Interviewer: The binder covers a sheet of strands on a cupin 2 conserved barrel domain-containing protein from Alphaproteobacteria, along with some neighbouring loops.

The target sequence is: MTAPRDLPYTITGRDLVSQIQDLRVQILTLSDGECIPWHFHSTVYDIFVCLQGITRIKTRGPDAQYFLAAGEHCTVAPNTAHEVSCQDTQGCKFVLVQGIGAHDFNLAGNAIAADNL

The starting design, a 67-residue minibinder, is: LKFKLKGSGFLTQEERIEVMEEIVAVTSAEIIENALELVKEEQKKNPPKSSRQFFGMLYRYVEELLQ

The two are predicted to dock like this:
């Protein structure tokens, strides 16, 4: 049985700043050991802006790793699998900006296709 | 940046990226966080109808906090 709309991961904080037709803005807080697991979005770009700590973002296709200090940003294109965590034990806090499109979450860790298996 | 935020309609994906890059370039993480909190409070009384209006509010608070 499919779980409710809750995401398949646990993080310390999720603060919804705004959700309107063409924009969702959230502030996310990850403690040491927490992550947003490998996933991709079918249509939206993710824009990450670190607020506190160091936000680590790993991608596949292209393979890369970004360490965002406070005030630094990066963008993840649609269909690019990525994993988000913090670099060190203090955790991290960052802004996530998403635009028009399906705000889907497609797991990519175990041969996950565009839809949930 | 100001003229990109004056039009009608929704921002494109490229425009959202460009707006965020410009905001990040002119200020600090602390000011961005404080400005987002001010936007969150203002939109309770004055909800934005589009991303253009949202980023207009955000940029205005960033400018005010920089003064």
């Amino acid at each position: 049985m499919t779980a409710p709309r809750d995401l398949p991961y646990t993080i310390t904080g999720r603060d919804l700043v705004s959700q309107i037709q063409d924009l969702r803005v959230q502030i996310l807080t990850l403690s040491d050991g927490e992550c947003i697991p490998w996933h991709f979005h079918s249509t939206v770009y993710d824009i990450f802006v670190c607020l506190q700590g160091i936000t680590r973002i790993k991608t596949r296709g292209p393979d890369a790793q970004y360490f965002l200090a406070a005030g630094e940003h990066c963008t993840v294109a649609p269909n690019t699998a990525h994993e988000v965590s913090c670099q060190d034990t203090q955790g991290c806090k960052f802004v996530l900006v998403q635009g028009i499109g399906a705000h889907d979450f497609n797991l990519a860790g175990n041969a996950i296709a565009a839809d949930n298996l | 940046l100001k003229f990109k935020l004056k039009g009608s309609g929704f921002l494109t994906q490229e425009e959202r990226i460009e707006v965020m890059e410009e905001i990040v370039a002119v200020t600090s993480a602390e000011i961005i966080e404080n400005a987002l909190e001010l936007v969150k409070e203002e939109q309770k009384k004055n909800p934005p109808k589009s991303s253009r209006q949202f980023f207009g509010m955000l940029y205005r608070y960033v400018e005010e906090l920089l003064q």

What is that surface like?

Designer: It is rich in valine, leucine and isoleucine, with charged residues such as Asp15, Asp22 and Lys93 among them. The binder lays three helices and a loop across it. All structures and outcomes here are computed, not measured.

Interviewer: The first trial is L36W, in the binder's second helix. What happens?

Designer: It is expected to hurt badly, so the starting design remains the incumbent, the best so far. Leu36 rests on the target's Ile27 and Val95. Tryptophan keeps Val95 but trades Ile27 for Val17 and Val25. Elsewhere, binder Ile32 leaves target Leu51 and binder Arg16 loses its bonds to target Asp22, suggesting that the large ring disturbs the wider fit.

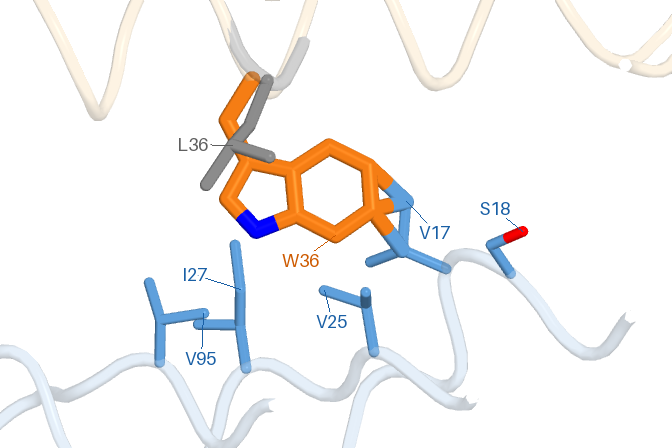
L36W is shown with the old side chain in gray, the new one in orange and target residues, including Val17, Val25, Ile27 and Val95, in blue. Here and below, any dashes link polar atoms that lie close in one sampled model; some don't hold up in repeat predictions, and the text doesn't count them.

Interviewer: What about M20V, in the first helix?

Designer: It outperforms the start in silico and becomes the incumbent. Methionine and valine both touch the target's Ile47. Binder Arg16 gains target Val97 while giving up its bonds to Asp22, and binder Ile17 loses target Tyr45. A shorter hydrophobic side chain may let the helix settle more comfortably on the sheet.

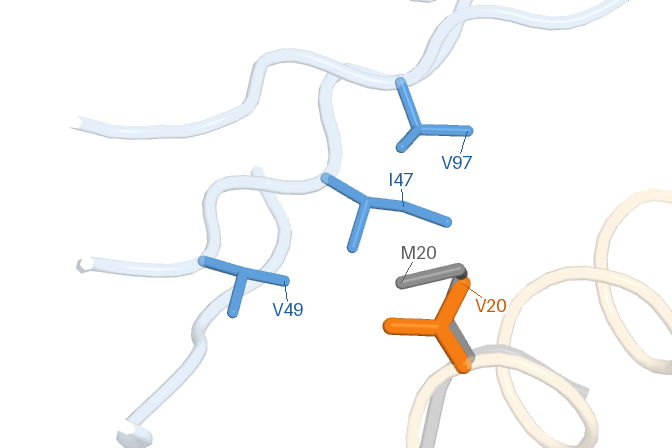
M20V is shown with target Ile47, Val49 and Val97.

Interviewer: With Val20 in place, how does I32Y fare?

Designer: It is predicted to be deleterious and is dropped. Ile32, in the second helix, lies against the target's Leu51. Tyrosine reaches Val49 and Val95 instead, and binder Leu36 comes off target Ile27. The ring probably crowds a patch that the smaller side chains already share well.

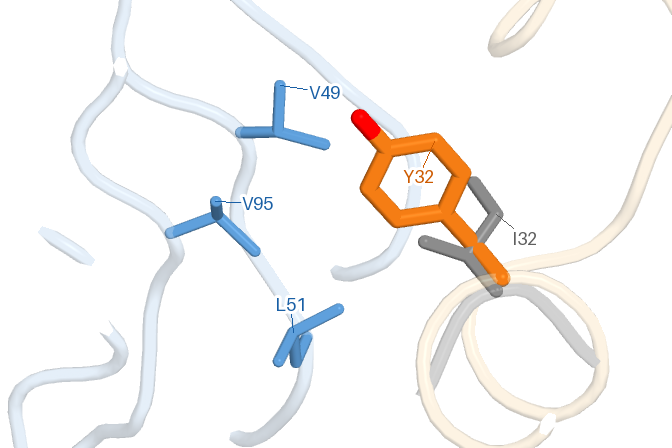
I32Y is shown with target Val49, Leu51 and Val95.

Interviewer: And F54E, in the third helix?

Designer: That edit underperforms in silico, leaving the incumbent unchanged. Phe54 covers the target's Val17, Ser18, Leu23 and Val25. Glutamate keeps Leu23 and hydrogen-bonds to Ser18, but abandons the valines, and binder Gln43 loses its own bond to Ser18. A charged group seems a poor replacement for a ring on this mostly nonpolar patch.

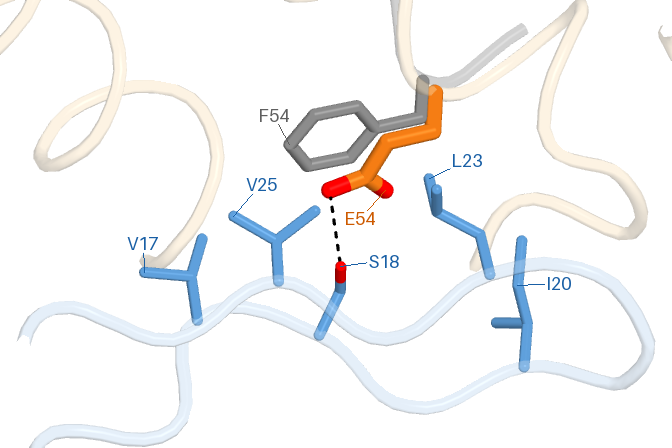
F54E is shown with target Val17, Ser18, Leu23 and Val25.

Interviewer: What does V24Y do in the first helix?

Designer: It is expected to hurt, so valine stays. Val24 touches the target's Val49 and His73, whereas tyrosine touches Val49 and Gly71. In the next helix, binder Ile32 and Leu36 lose target Leu51 and Val95, respectively. I infer that the extra bulk pushes that helix out of position.

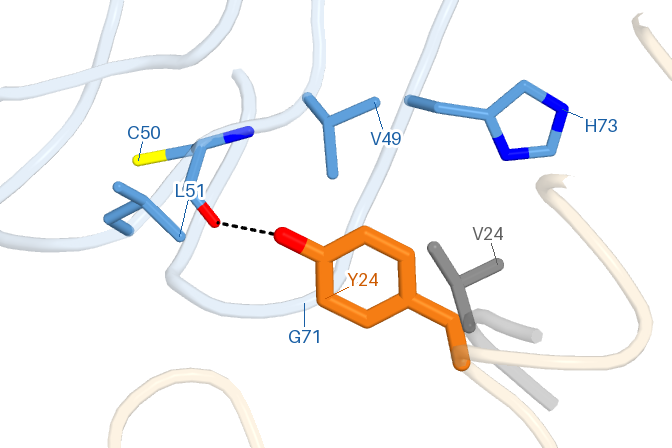
V24Y is shown with target Val49, Gly71 and His73.

Interviewer: How about E37I, in the second helix?

Designer: The prediction is neutral, and the incumbent stands. Glu37 sits near the target's Asp15, another negative charge. Isoleucine removes that pairing but finds no stable partner on the target. Any repulsion there appears to cost little.

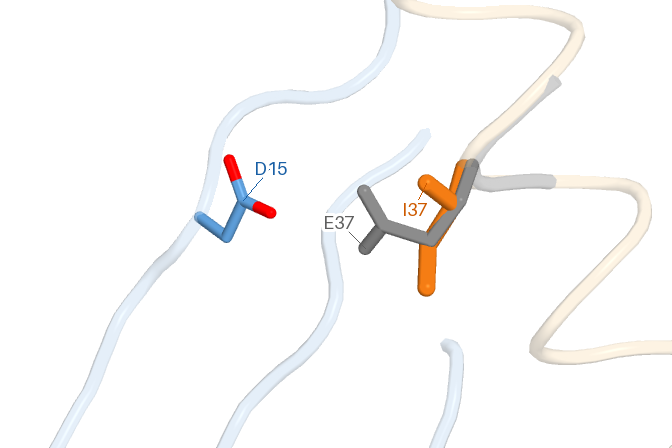
E37I is shown with target Asp15.

Interviewer: Next is L11K, in the loop before the first helix.

Designer: It is predicted to be deleterious and is not kept. Leu11 only grazes the target's Asp22, and lysine only grazes Ile100. The neighbouring binder residue, Phe10, loses its hold on target Gln21, Asp22 and Ile100, although binder Gln13 and Arg16 pick up hydrogen bonds. Leucine may matter indirectly, by shaping the loop that presents Phe10.

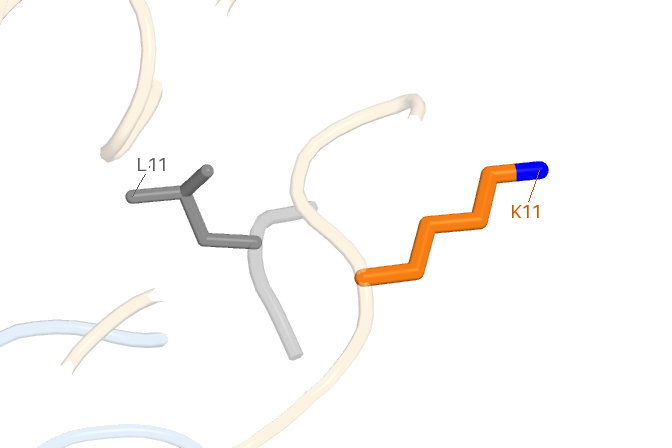
L11K is shown with no target residue close enough to be drawn.

Interviewer: What comes of Q13L, early in the first helix?

Designer: It underperforms the incumbent in silico and is set aside. Leucine lies on the target's Tyr45, just as glutamine does. Binder Arg16, however, moves from target Val97 and Gly99 back to a salt bridge with Asp22, and binder Ile17 loses target Ile47. The restored bridge apparently fails to make up for the lost packing.

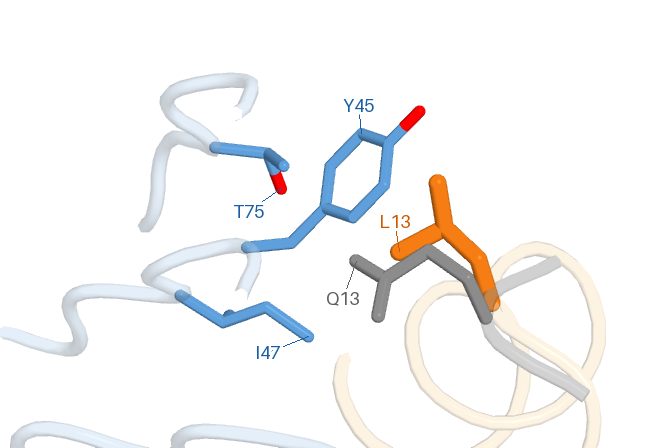
Q13L is shown with target Tyr45, Ile47 and Thr75.

Interviewer: And Q13M, at the same position?

Designer: This too is expected to hurt, so Gln13 remains. Methionine keeps the target's Tyr45, but binder Arg16 again exchanges target Val97 for Asp22, and binder Phe10 slips off target Ile100. This spot may prefer a side chain with a polar tip.

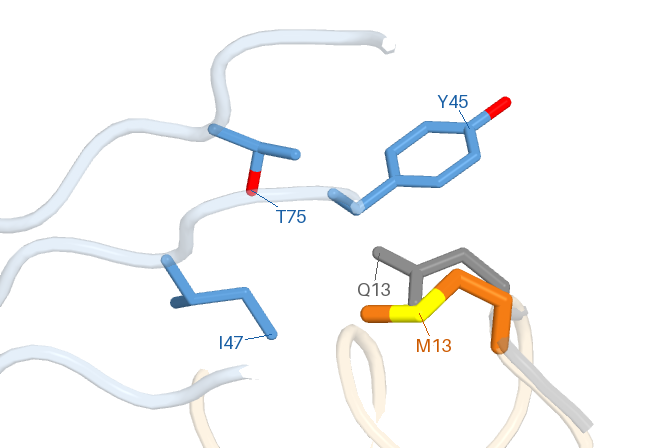
Q13M is shown with target Tyr45, Ile47 and Thr75.

Interviewer: What about R16L, one turn along that helix?

Designer: It is predicted to be beneficial, making M20V+R16L the incumbent. Arg16 lies against the target's Ile47, Val97 and Gly99. Leucine keeps Ile47 and Val97 and takes up Leu23 in place of Gly99, while binder Ile17 regains target Tyr45. These hydrophobic surroundings plausibly suit leucine better than a long, charged side chain that is costly to strip of water.

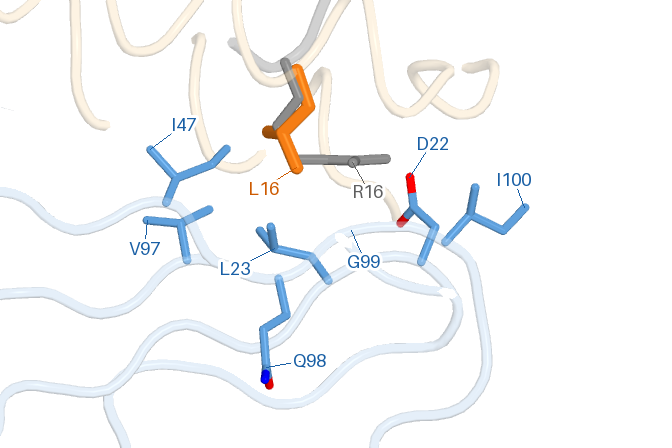
R16L is shown with target Leu23, Ile47, Val97 and Gly99.

Interviewer: On that design, how does L36E do?

Designer: It performs about the same in silico, and Leu36 is retained. Glutamate still touches the target's Ile27 but loses Val95. The contacts don't explain why a charge is tolerated here. Together with the tryptophan result, on an earlier design, it suggests that excess size matters more than polarity at this position.

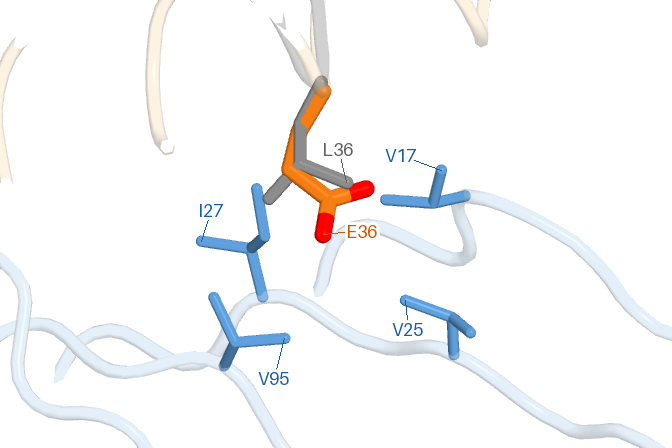
L36E is shown with target Ile27 and Val95.

Interviewer: What happens with the binder edit L16F?

Designer: Phenylalanine underperforms leucine in silico, so leucine stays. The ring keeps the target's Ile47 and Val97, but leaves Leu23 and extends toward Gln98 and Gly99. Like arginine, it reaches Gly99 and misses Leu23, so the site seems to reward leucine's shape as well as its hydrophobicity.

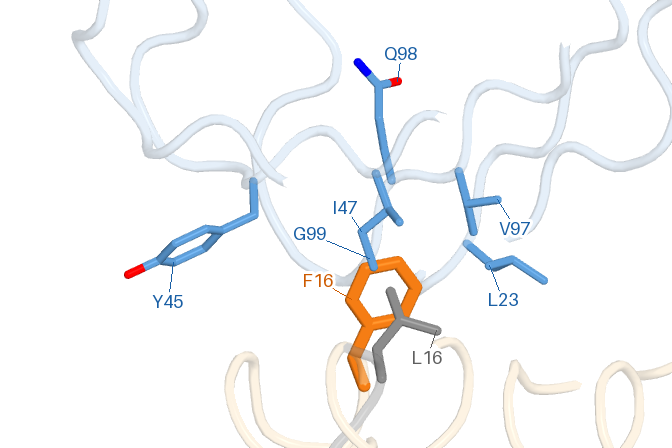
L16F is shown with target Leu23, Ile47, Val97, Gln98 and Gly99.

Interviewer: Back in the second helix, what about E37Q?

Designer: It is predicted to be neutral and is not adopted. Glutamine replaces the like-charge pairing with a hydrogen bond to the target's Asp15. Meanwhile, binder Glu33 loses its bond to target Gln52 and its packing against Lys93, and binder Lys40 stops leaning on Asp15. These changes may cancel, or may all matter little.

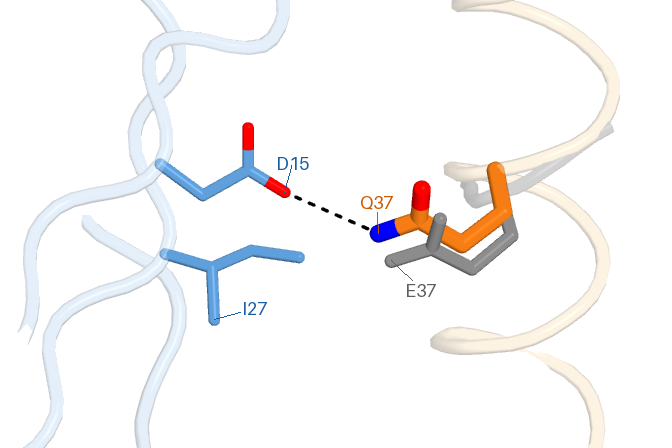
E37Q is shown with target Asp15 and Ile27.

Interviewer: And E33M, in the same helix?

Designer: It is expected neither to help nor to hurt, so the incumbent holds. Glu33 touches the target's Leu51, hydrogen-bonds to Gln52 and forms a salt bridge with Lys93. Methionine keeps only Leu51. Those polar links may add little overall, perhaps because water competes for them.

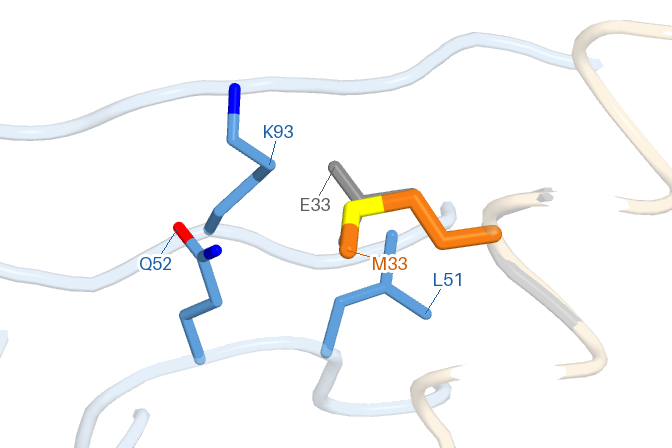
E33M is shown with target Leu51, Gln52 and Lys93.

Interviewer: How does K40R compare, further along?

Designer: It is level with the incumbent in silico, and lysine remains. Both side chains form a salt bridge with the target's Asp15. Arginine gives up packing on Asp15 and Val17 but bonds to the backbone of the target's Leu16, while binder Leu36 loses target Ile27. Either positive residue seems to serve.

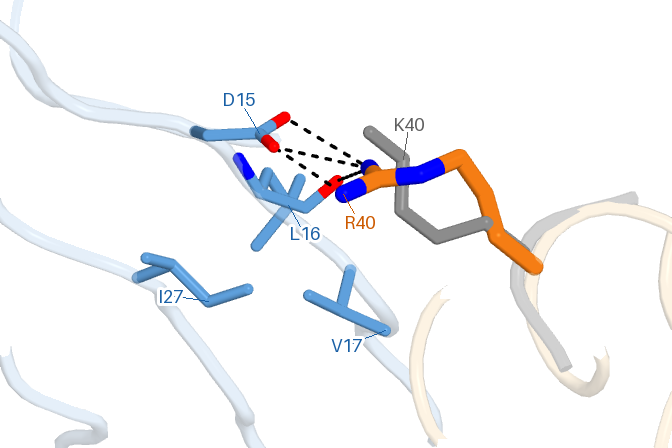
K40R is shown with target Asp15, Leu16 and Val17.

Interviewer: What is the outcome of Q13K, in the first helix?

Designer: The edit is predicted to be neutral and is not carried forward. In this incumbent, Gln13 lies on the target's Tyr45 and hydrogen-bonds to the backbone of Ile100. Lysine touches both and bonds to the backbone of Thr43 instead. That fits a preference for a polar tip, though the leucine and methionine trials predate R16L.

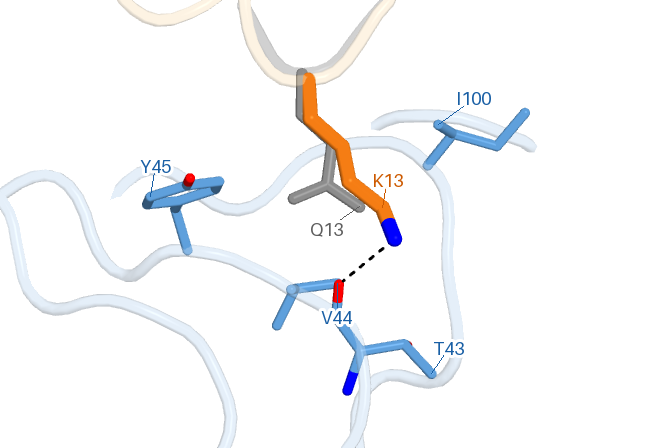
Q13K is shown with target Thr43, Tyr45 and Ile100.

Interviewer: What does E37A do?

Designer: It makes no appreciable difference in silico, so Glu37 stays. Alanine removes the negative charge near the target's Asp15 and has no lasting target contact, while binder Glu33 and Lys40 lose some packing. With isoleucine and glutamine also neutral, this position appears largely indifferent.

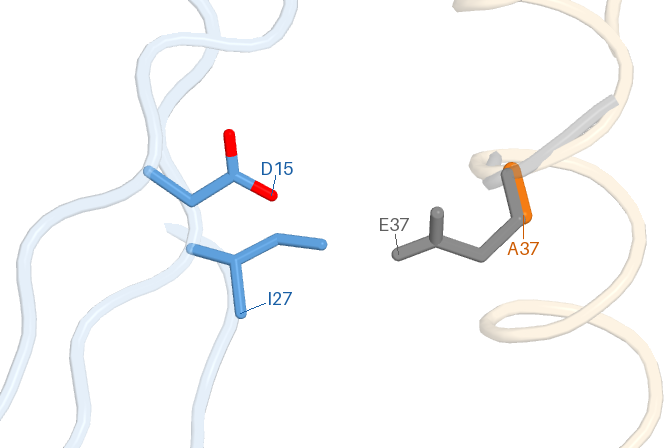
E37A is shown with target Asp15 and Ile27.

Interviewer: And A29Q, near the start of the second helix?

Designer: The prediction is again neutral, and alanine is kept. Both residues touch the target's Leu51 and Ala70. With glutamine, binder Ile32 leaves Leu51, and binder Glu33 loses its bond to target Gln52 and its packing on Lys93. The longer side chain seems to fit, with some rearrangement and no net gain.

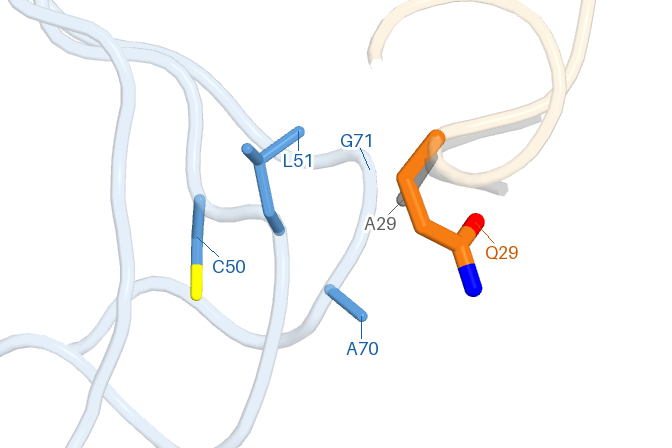
A29Q is shown with target Leu51 and Ala70.

Interviewer: Which design is best overall?

Designer: It is M20V+R16L, which far outperforms the start in silico and has a confidently predicted interface. Whether it really binds is unknown.

Its sequence is: LKFKLKGSGFLTQEELIEVVEEIVAVTSAEIIENALELVKEEQKKNPPKSSRQFFGMLYRYVEELLQ

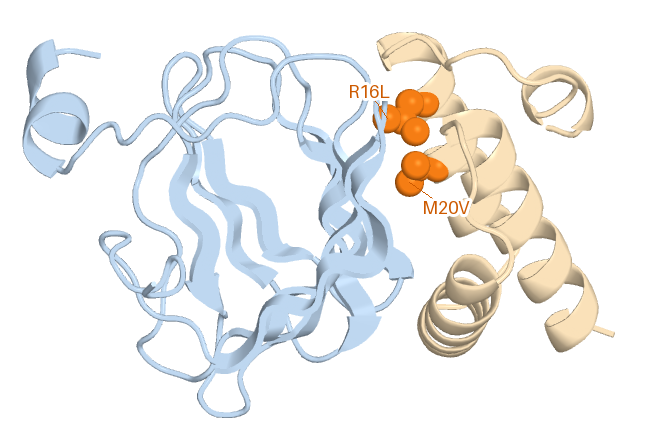
The final complex is shown with the target in pale blue, the binder in pale orange and the side chains changed by M20V+R16L as orange spheres.

Interviewer: So what does this target want from a binder?

Designer: The predictions favor compact hydrophobic side chains on the sheet. Binder Leu16 fits against target Leu23, Ile47 and Val97, and binder Val20 against Ile47. Binder Val24 and Ile32 cover target Val49 and Leu51, while Leu36 lies on Ile27 and Val95 with some tolerance for polarity. Aromatic replacements at binder positions 16, 24, 32 and 36 are all expected to hurt.

The predictions do favor phenylalanine over glutamate at binder position 54, above target Val17, Leu23 and Val25. They also favor keeping Leu11, which may support Phe10, and a polar-tipped residue at position 13, beside target Tyr45, where leucine and methionine are best avoided.

Binder positions 29, 33 and 37 accept the replacements tried, and position 40 takes either lysine or arginine opposite target Asp15. Adjusting these polar contacts brings no predicted gain, so the priority is side chains sized to fit the hydrophobic sheet without displacing their neighbours.